Side-chain edits in an antibody Fv against a Streptomyces PTS sugar transporter

The surface covered by this antibody Fv was a largely helical face of a PTS sugar transporter from Streptomyces. It offered an exposed tryptophan, small hydrophobic patches of alanine, proline and isoleucine, and a scattering of acidic side chains.

The target sequence, possibly a single domain: MPDPEENAPDIDGIIKGLGGPENVQDSSTHNHDLLVVVRDVSLVDEGALKAAGAAKVSRHSETSSFKIAIGPDVDAVVWAIES

The starting Fv: VH: EVQLQQSGPELVKPGASVKVSCKASGYTSTYNAAYWVKQNHGESLEWIAYISAILGRSFYNQKFQGKATVTLDKSSSTAFMHLNSLTSEDSAVYYCARAYKYYLFWGQGTLVTVSA VL: QAVVTQESALTTSPGETVTLTCRSSTGAVTDGHRPNWVQEKPDHLFSGLIGVTNYRAPGVPARFSGSLTGDKAVLTITGAQTEDEAIYFCALWYNKRWVFGGGTKLTVL

Structure prediction before any mutation:
Amino acid sequence: MPDPEENAPDIDGIIKGLGGPENVQDSSTHNHDLLVVVRDVSLVDEGALKAAGAAKVSRHSETSSFKIAIGPDVDAVVWAIES
Amino acid sequence: EVQLQQSGPELVKPGASVKVSCKASGYTSTYNAAYWVKQNHGESLEWIAYISAILGRSFYNQKFQGKATVTLDKSSSTAFMHLNSLTSEDSAVYYCARAYKYYLFWGQGTLVTVSA
Amino acid sequence: QAVVTQESALTTSPGETVTLTCRSSTGAVTDGHRPNWVQEKPDHLFSGLIGVTNYRAPGVPARFSGSLTGDKAVLTITGAQTEDEAIYFCALWYNKRWVFGGGTKLTVL
């Protein structure tokens, strides 16, 4: 059985792709998606998020909210972000 | 790696206050969170509070609302818990735990003894 | 209101596989409860073993694994060793608060 951490998303990369810890206003999960509200949408780097383990990145309309497809590790990811 | 050092034991009288510190070393991230836990006589654990640097918020077990106040000094990587109006029921070992990525690291505990 | 329930004590022998369980009074345990496993050794030494269900902390031996099985979180020790004699706590997250189980005292004879 593979080590879960070996296949885990790159937390530092996800936070950097969200524009850094100061850019994160709120976070939650829905199914396997990470839901994030950011302060400055221009700091969000979709390419960096995908490189860090996101399968897909969507912005909800013209809001500051992003939906980031993470997969089964999403609850661990949100906990790491909150930490 | 990450190491947590808590402040030393406290022996105090009823009605006093204590401030327990929890310093992280080997930790350079600005996203510092701290969890505070009480270990009662005989082994039971109670969560007291959690403070998140990223969220800029503290969350408290309702039982400890008004009893405990938690703060975080990001520049020194030190978390603090202030306990006020101590009684003998507050005598316990108090632990901090700090998150790093997907894991918790625990401090060595701080014994607080409230004796009349 | 939520109660987290663990076996109070279990006994095993070196080399055996032992399974510790963690149940929630509110229903099935999910990754949303962020199941965490913590080991307390006799000198009041607490070590985080498992973060969110199955994330083994650095330095934790590979014989320790976490999972969700049925309605509960499970800690499995595959090939228990005498130094694994300890108290094992699980903690579950209930939206803004953590609740600890009562702990399982594991004896390795």

All structures came from modelling, and effects on binding were predicted by scoring them, not measured. Binder residues are marked HC for heavy chain or LC for light chain, and are numbered sequentially along each chain.

In the starting model, target Trp79 was surrounded by HC Tyr35 and Leu104 and by LC Arg34, Val52 and Trp98. CDR-H3 also reached the target's N-terminal segment, while CDR-H2 lay against target Pro21, Val24, Asp26, Ile81 and Glu82. Each mutant was made from the current lead, initially this design, and compared with it.

1. HC Lys101Gly, in CDR-H3, scored about level with the current lead and was not kept. Lysine had only grazed target Ala80, and glycine did the same, although HC Tyr31 lost its packing against target Ile15. The long, charged side chain apparently contributed little here.

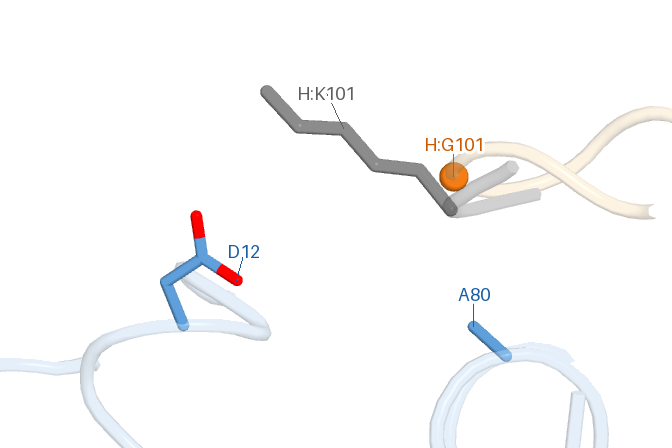
HC Lys101Gly is shown near target Asp12 and Ala80, with the old side chain in gray, the new residue in orange and the target residues in blue. Here and below, any dashes link polar atoms that lie close in one sampled model; the text follows the consensus of the predictions, so the two can differ.

2. HC Tyr31Leu, in CDR-H1, was predicted to impair binding severely. The tyrosine had rested against target Ile15 and Pro21, whereas the mutant could not be placed reliably on the target. Leucine is hydrophobic but has neither ring nor hydroxyl, so hydrophobicity alone seemed insufficient.

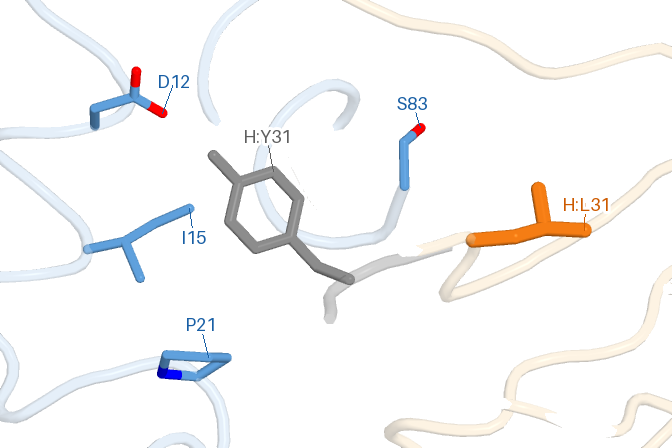
HC Tyr31Leu is overlaid on the earlier pose beside target Asp12, Ile15, Pro21 and Ser83.

3. Together, HC Lys101Leu and LC Val29Ile scored far below the current lead. The lysine had made only glancing contact with target Ala80, and the CDR-L1 valine had no lasting contact. The mutant's pose was uncertain, and those sparse contacts neither explained the drop nor pointed to one edit.

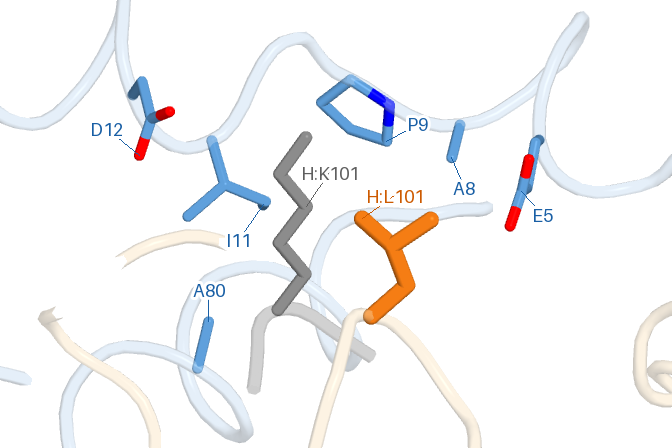
HC Lys101Leu appears with target Glu5, Ala8, Pro9, Ile11, Asp12 and Ala80.

4. For HC Tyr103Glu, in CDR-H3, the prediction was greatly impaired binding. The tyrosine had both packed against and hydrogen-bonded to target Glu5, and no dependable pose emerged without it. Losing that partnership was a likely cause, since a charged glutamate cannot donate the hydrogen bond and might also repel the target's carboxylate.

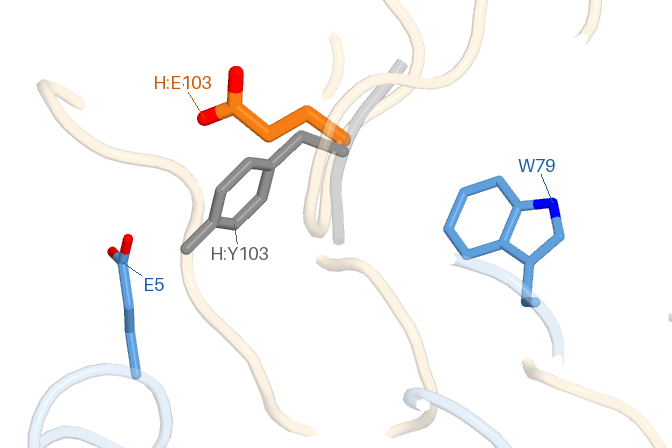
HC Tyr103Glu is superimposed on the earlier pose with target Glu5 and Trp79.

5. Next door, HC Tyr102Asn scored far below the current lead. The tyrosine had bridged two target segments, lying against Ala8, Ile11, Ala76 and Ala80 while hydrogen-bonding to the backbone of Pro9. The mutant had no convincing placement; a short, polar asparagine probably could not span this mostly nonpolar patch.

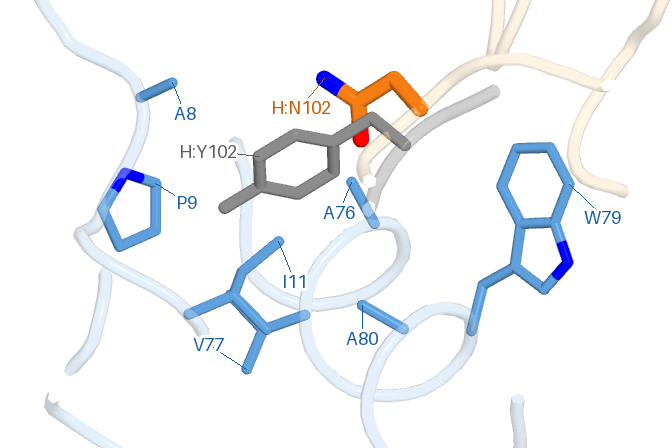
HC Tyr102Asn is shown among target residues including Ala8, Pro9, Ile11, Ala76 and Ala80.

6. HC Tyr102Arg combined with LC Gly32Asn was predicted to impair binding sharply. The bridging tyrosine gave way to a flexible, charged side chain, and a CDR-L1 glycine that had brushed target Asp75 became larger. The pose was unresolved. Arginine plausibly suited the nonpolar patch poorly, but either edit could have contributed.

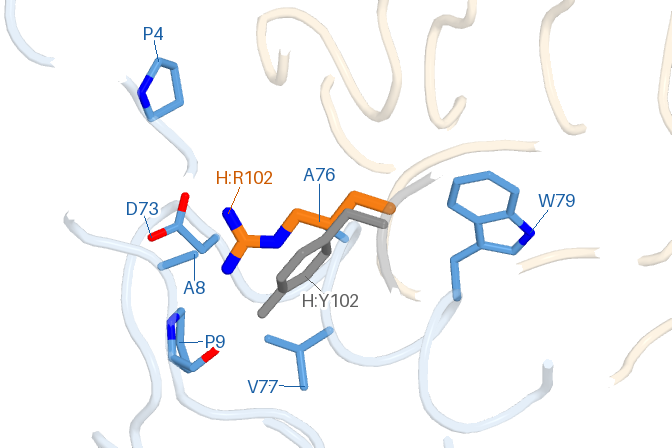
HC Tyr102Arg is laid onto the earlier pose near target Pro4, Ala8, Pro9, Asp73 and Ala76.

7. The mutant carrying HC Ile54Asp and HC Lys101Phe scored far below the current lead. In CDR-H2, the isoleucine had nestled against target Pro21, Val24 and Ile81, while the lysine had hardly met target Ala80. No reliable complex was obtained. Burying a carboxylate against hydrophobic residues would be expected to be costly, though the phenylalanine's effect could not be separated out.

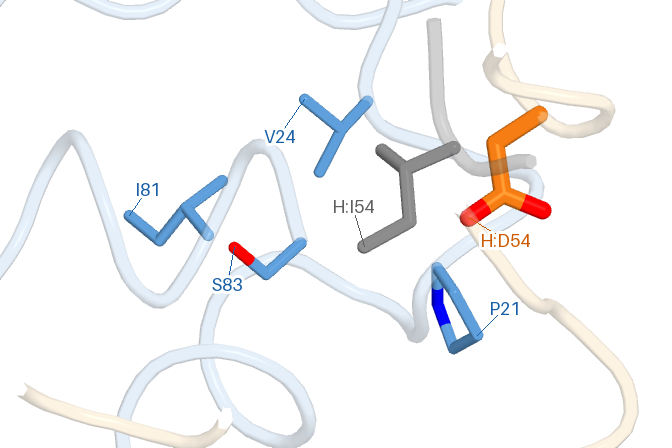
HC Ile54Asp is overlaid on the earlier pose with target Pro21, Val24, Ile81 and Ser83.

8. HC Tyr103Phe was predicted to impair binding greatly. It preserved the ring that had lain against target Glu5 and removed only the hydroxyl, yet the pose became uncertain. Taken with the glutamate mutant, this suggested that the position needed to donate a hydrogen bond to target Glu5.

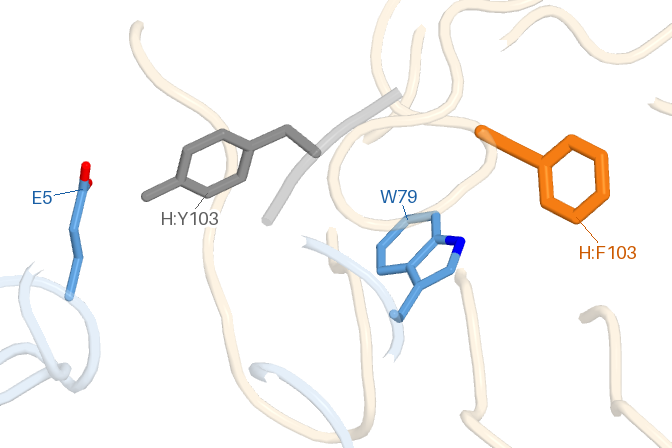
HC Tyr103Phe is placed on the earlier pose beside target Glu5 and Trp79.

9. HC Tyr102Leu scored below the current lead. Leucine could in principle suit target Ala8, Ile11, Ala76 and Ala80, but it is shorter than tyrosine and its side chain cannot hydrogen-bond to the backbone of target Pro9. With no trustworthy pose for the mutant, the need for both reach and a polar tip remained an inference.

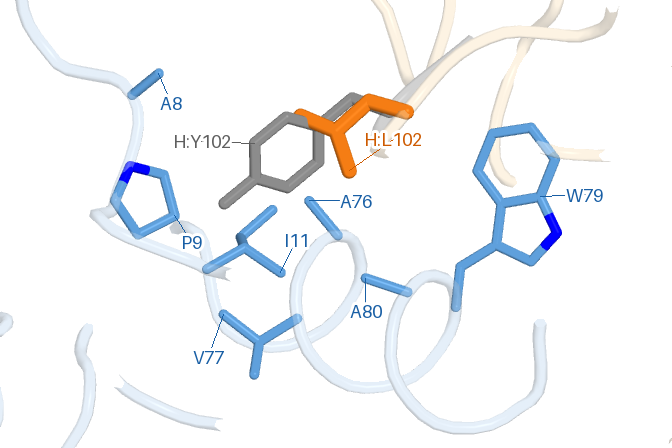
HC Tyr102Leu is drawn with target residues including Ala8, Pro9, Ile11, Ala76 and Ala80.

10. Pairing HC Tyr35Ser with LC Asn54Ile was predicted to impair binding. The CDR-H1 tyrosine had hydrogen-bonded to target Trp79, and the CDR-L2 asparagine had skimmed target Pro4. Serine retains a hydroxyl but may have held it too far from the target. The mutant's placement was doubtful, and neither edit was tested alone.

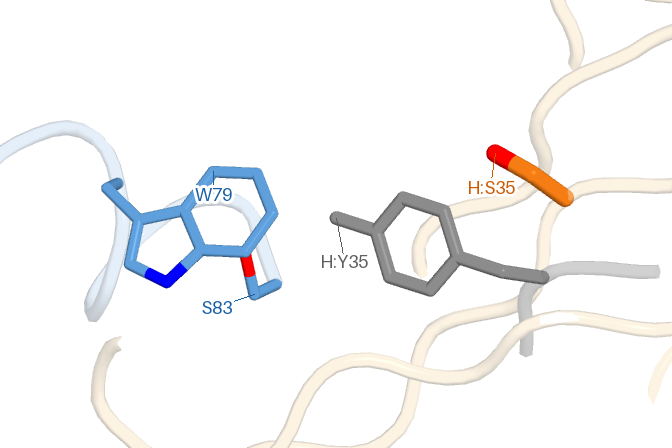
HC Tyr35Ser appears beside target Trp79 and Ser83.

11. HC Thr30Arg with HC Ser52Asn scored below the current lead. The CDR-H1 threonine had scarcely reached target Pro21, whereas the CDR-H2 serine had hydrogen-bonded to the backbone of target Glu82. Larger side chains might have disturbed that close approach, but the model gave no firm pose, and the two effects could not be told apart.

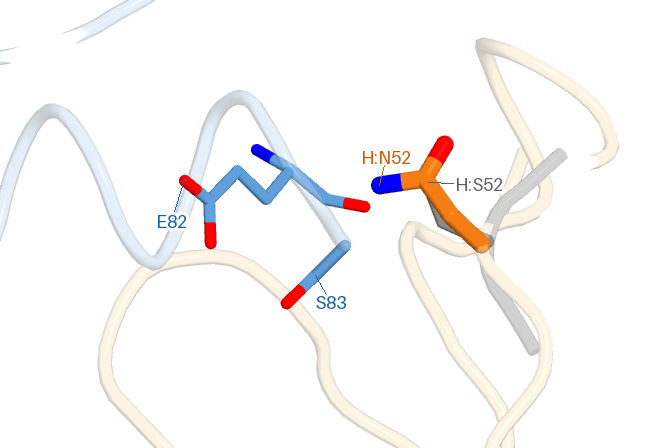
HC Ser52Asn is superimposed on the earlier pose near target Glu82 and Ser83.

12. LC Trp93Gly, in CDR-L3, was predicted to improve binding greatly, and this mutant became the current lead. Neither residue held a steady contact with the target, so the contact changes lay elsewhere. HC Tyr35 switched its hydrogen bond from target Trp79 to Ser83, HC Lys101 gained a backbone hydrogen bond to target Trp79, and HC Leu55 gained packing against target Asp26. LC Asp31 no longer sat close to the like charge of target Asp75, while HC Tyr31 lost contact with target Ile15. Removing the bulky indole may have let the Fv settle differently against the target.

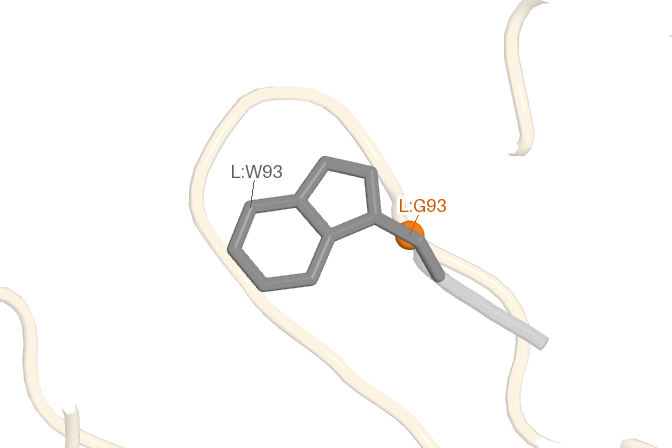
LC Trp93Gly is shown with no target residue close enough to be drawn.

13. LC Gly32Tyr scored far below the current lead. Both glycine and tyrosine only grazed target Asp75, but LC Lys96 in CDR-L3 lost its salt bridge to target Asp26 and its packing against target Glu82. The added bulk in CDR-L1 seemed to act indirectly, disturbing another loop's contacts without adding useful ones.

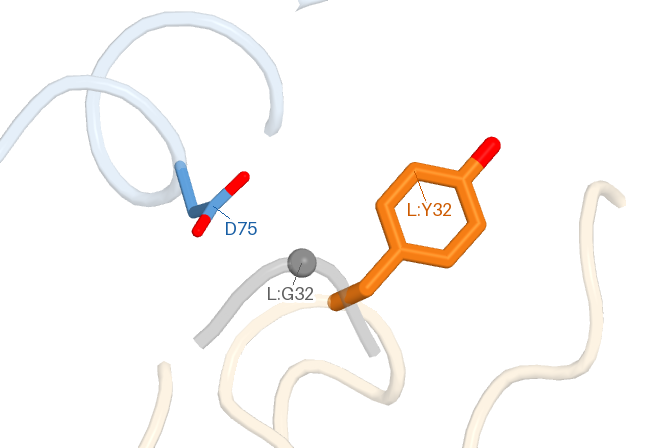
LC Gly32Tyr is drawn next to target Asp75.

14. HC Tyr102Asn, now made alongside the retained LC Gly93, was again predicted to impair binding. Tyrosine had packed against target Ala8, Ile11 and Ala76 and bonded to the Pro9 backbone; asparagine merely brushed target Ala76 and Trp79. Packing was also lost between HC Ile54 and target Val24, LC Arg34 and target Asp75, and LC Tyr55 and target Glu5, and LC Asp31 again approached target Asp75. The tyrosine therefore appeared to help position the wider interface.

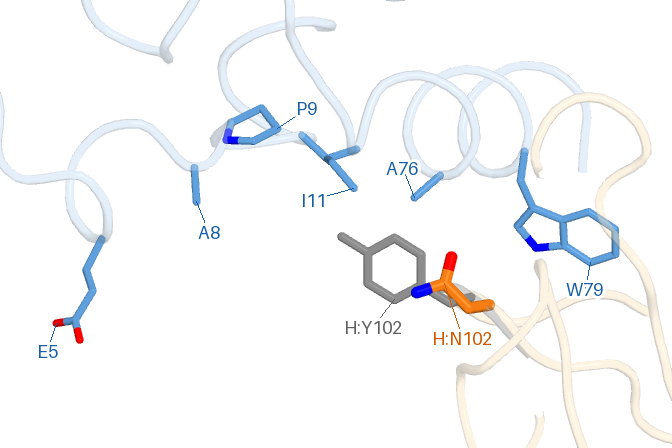
HC Tyr102Asn appears with target Glu5, Ala8, Pro9, Ile11, Ala76 and Trp79.

15. HC Ala99Gly together with LC Pro35Val scored above the current lead, and both edits were carried forward. The CDR-H3 alanine had packed against target Ser83, which glycine only just reached. At the CDR-L1 position, neither proline nor valine engaged the target steadily. The contacts did not explain the gain; both edits allow more backbone freedom, but neither could be credited alone.

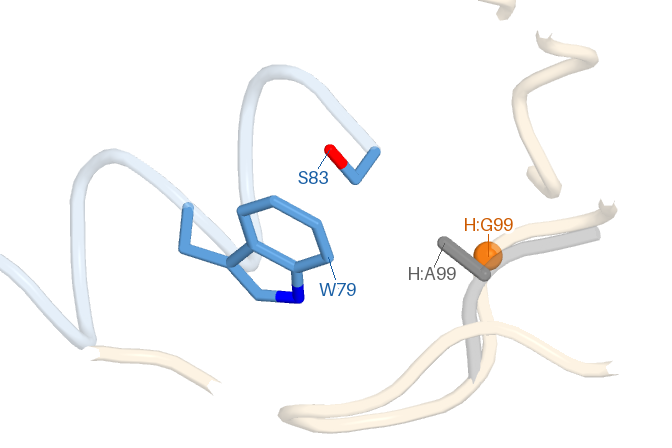
HC Ala99Gly is shown near target Trp79 and Ser83.

16. HC Tyr31Phe was predicted to impair binding severely. In the current lead, this tyrosine lay against target Pro21 and Glu22 and hydrogen-bonded to Glu22. Phenylalanine left the Fv without a reliable pose. Like the earlier leucine, it lacked the hydroxyl, which suggested that the polar tip mattered, although the bond to target Glu22 had not appeared in the starting model.

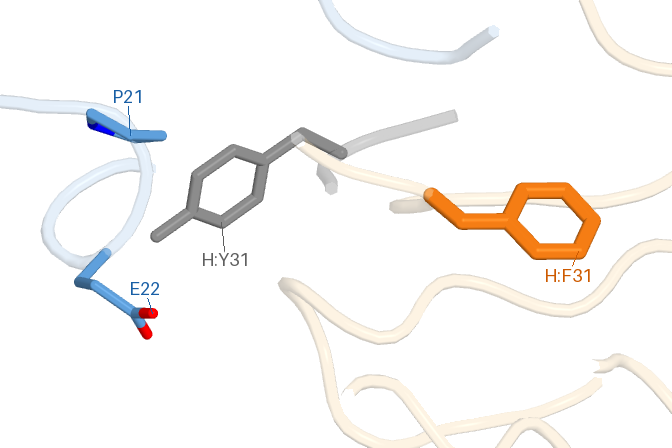
HC Tyr31Phe is overlaid on the earlier pose beside target Pro21 and Glu22.

17. LC Asp31Gln, in CDR-L1, left predicted binding essentially unchanged and was not adopted. Aspartate had lightly touched target Pro72 and Asp75, and glutamine grazed only Asp75. Elsewhere, HC Lys101 gained a salt bridge with target Glu5. Removing the negative charge perhaps offered little because the two aspartates were already apart.

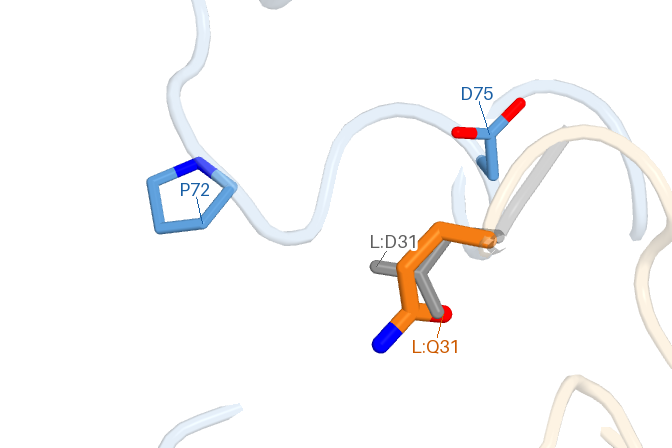
LC Asp31Gln is drawn with target Pro72 and Asp75.

The best design overall was mutant 15, which carried LC Trp93Gly, HC Ala99Gly and LC Pro35Val. It scored far above the starting Fv, and its interface was modelled with confidence.

The final Fv: VH: EVQLQQSGPELVKPGASVKVSCKASGYTSTYNAAYWVKQNHGESLEWIAYISAILGRSFYNQKFQGKATVTLDKSSSTAFMHLNSLTSEDSAVYYCARGYKYYLFWGQGTLVTVSA VL: QAVVTQESALTTSPGETVTLTCRSSTGAVTDGHRVNWVQEKPDHLFSGLIGVTNYRAPGVPARFSGSLTGDKAVLTITGAQTEDEAIYFCALGYNKRWVFGGGTKLTVL

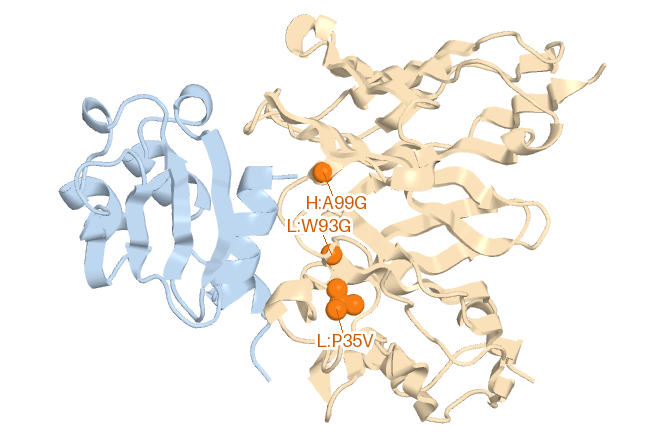
The final complex is shown with the target in pale blue, the binder in pale orange and the side chains that differ from the start as orange spheres.

Against this target, the predictions favored tyrosines that combined packing with a polar tip. HC Tyr31 and Tyr103 hydrogen-bonded to target Glu22 and Glu5 respectively, and phenylalanine could replace neither. HC Tyr102 covered target Glu5, Ala8, Ile11 and Ala76 in the final model. Its earlier backbone hydrogen bond was no longer evident, so the large ring may have been its main asset.

Other positions were supported mainly by their modelled contacts. Target Trp79 was enclosed by the hydrophobic HC Leu104, LC Val52 and LC Trp98, along with LC Arg34 and Asn36. Aliphatic HC Ile54 and Leu55 covered the patch around target Val24, and LC Tyr55 lay against the N-terminal segment. The hydroxyl-bearing HC Tyr35 and Ser52 bonded to target Ser83 and the Glu82 backbone. Basic side chains met the acids, with HC Arg57 at target Asp26, LC Lys96 at target Asp26 and Glu82, and LC Arg34 at target Asp75.

The predicted gains came from positions with little direct contact, favoring glycine at LC 93 and the pairing of HC Gly99 with LC Val35. The predictions argued against bulk at LC 32 and, less certainly, an acid at HC 54. Most consistently, they favored leaving the tyrosines at HC 31, 102 and 103 intact.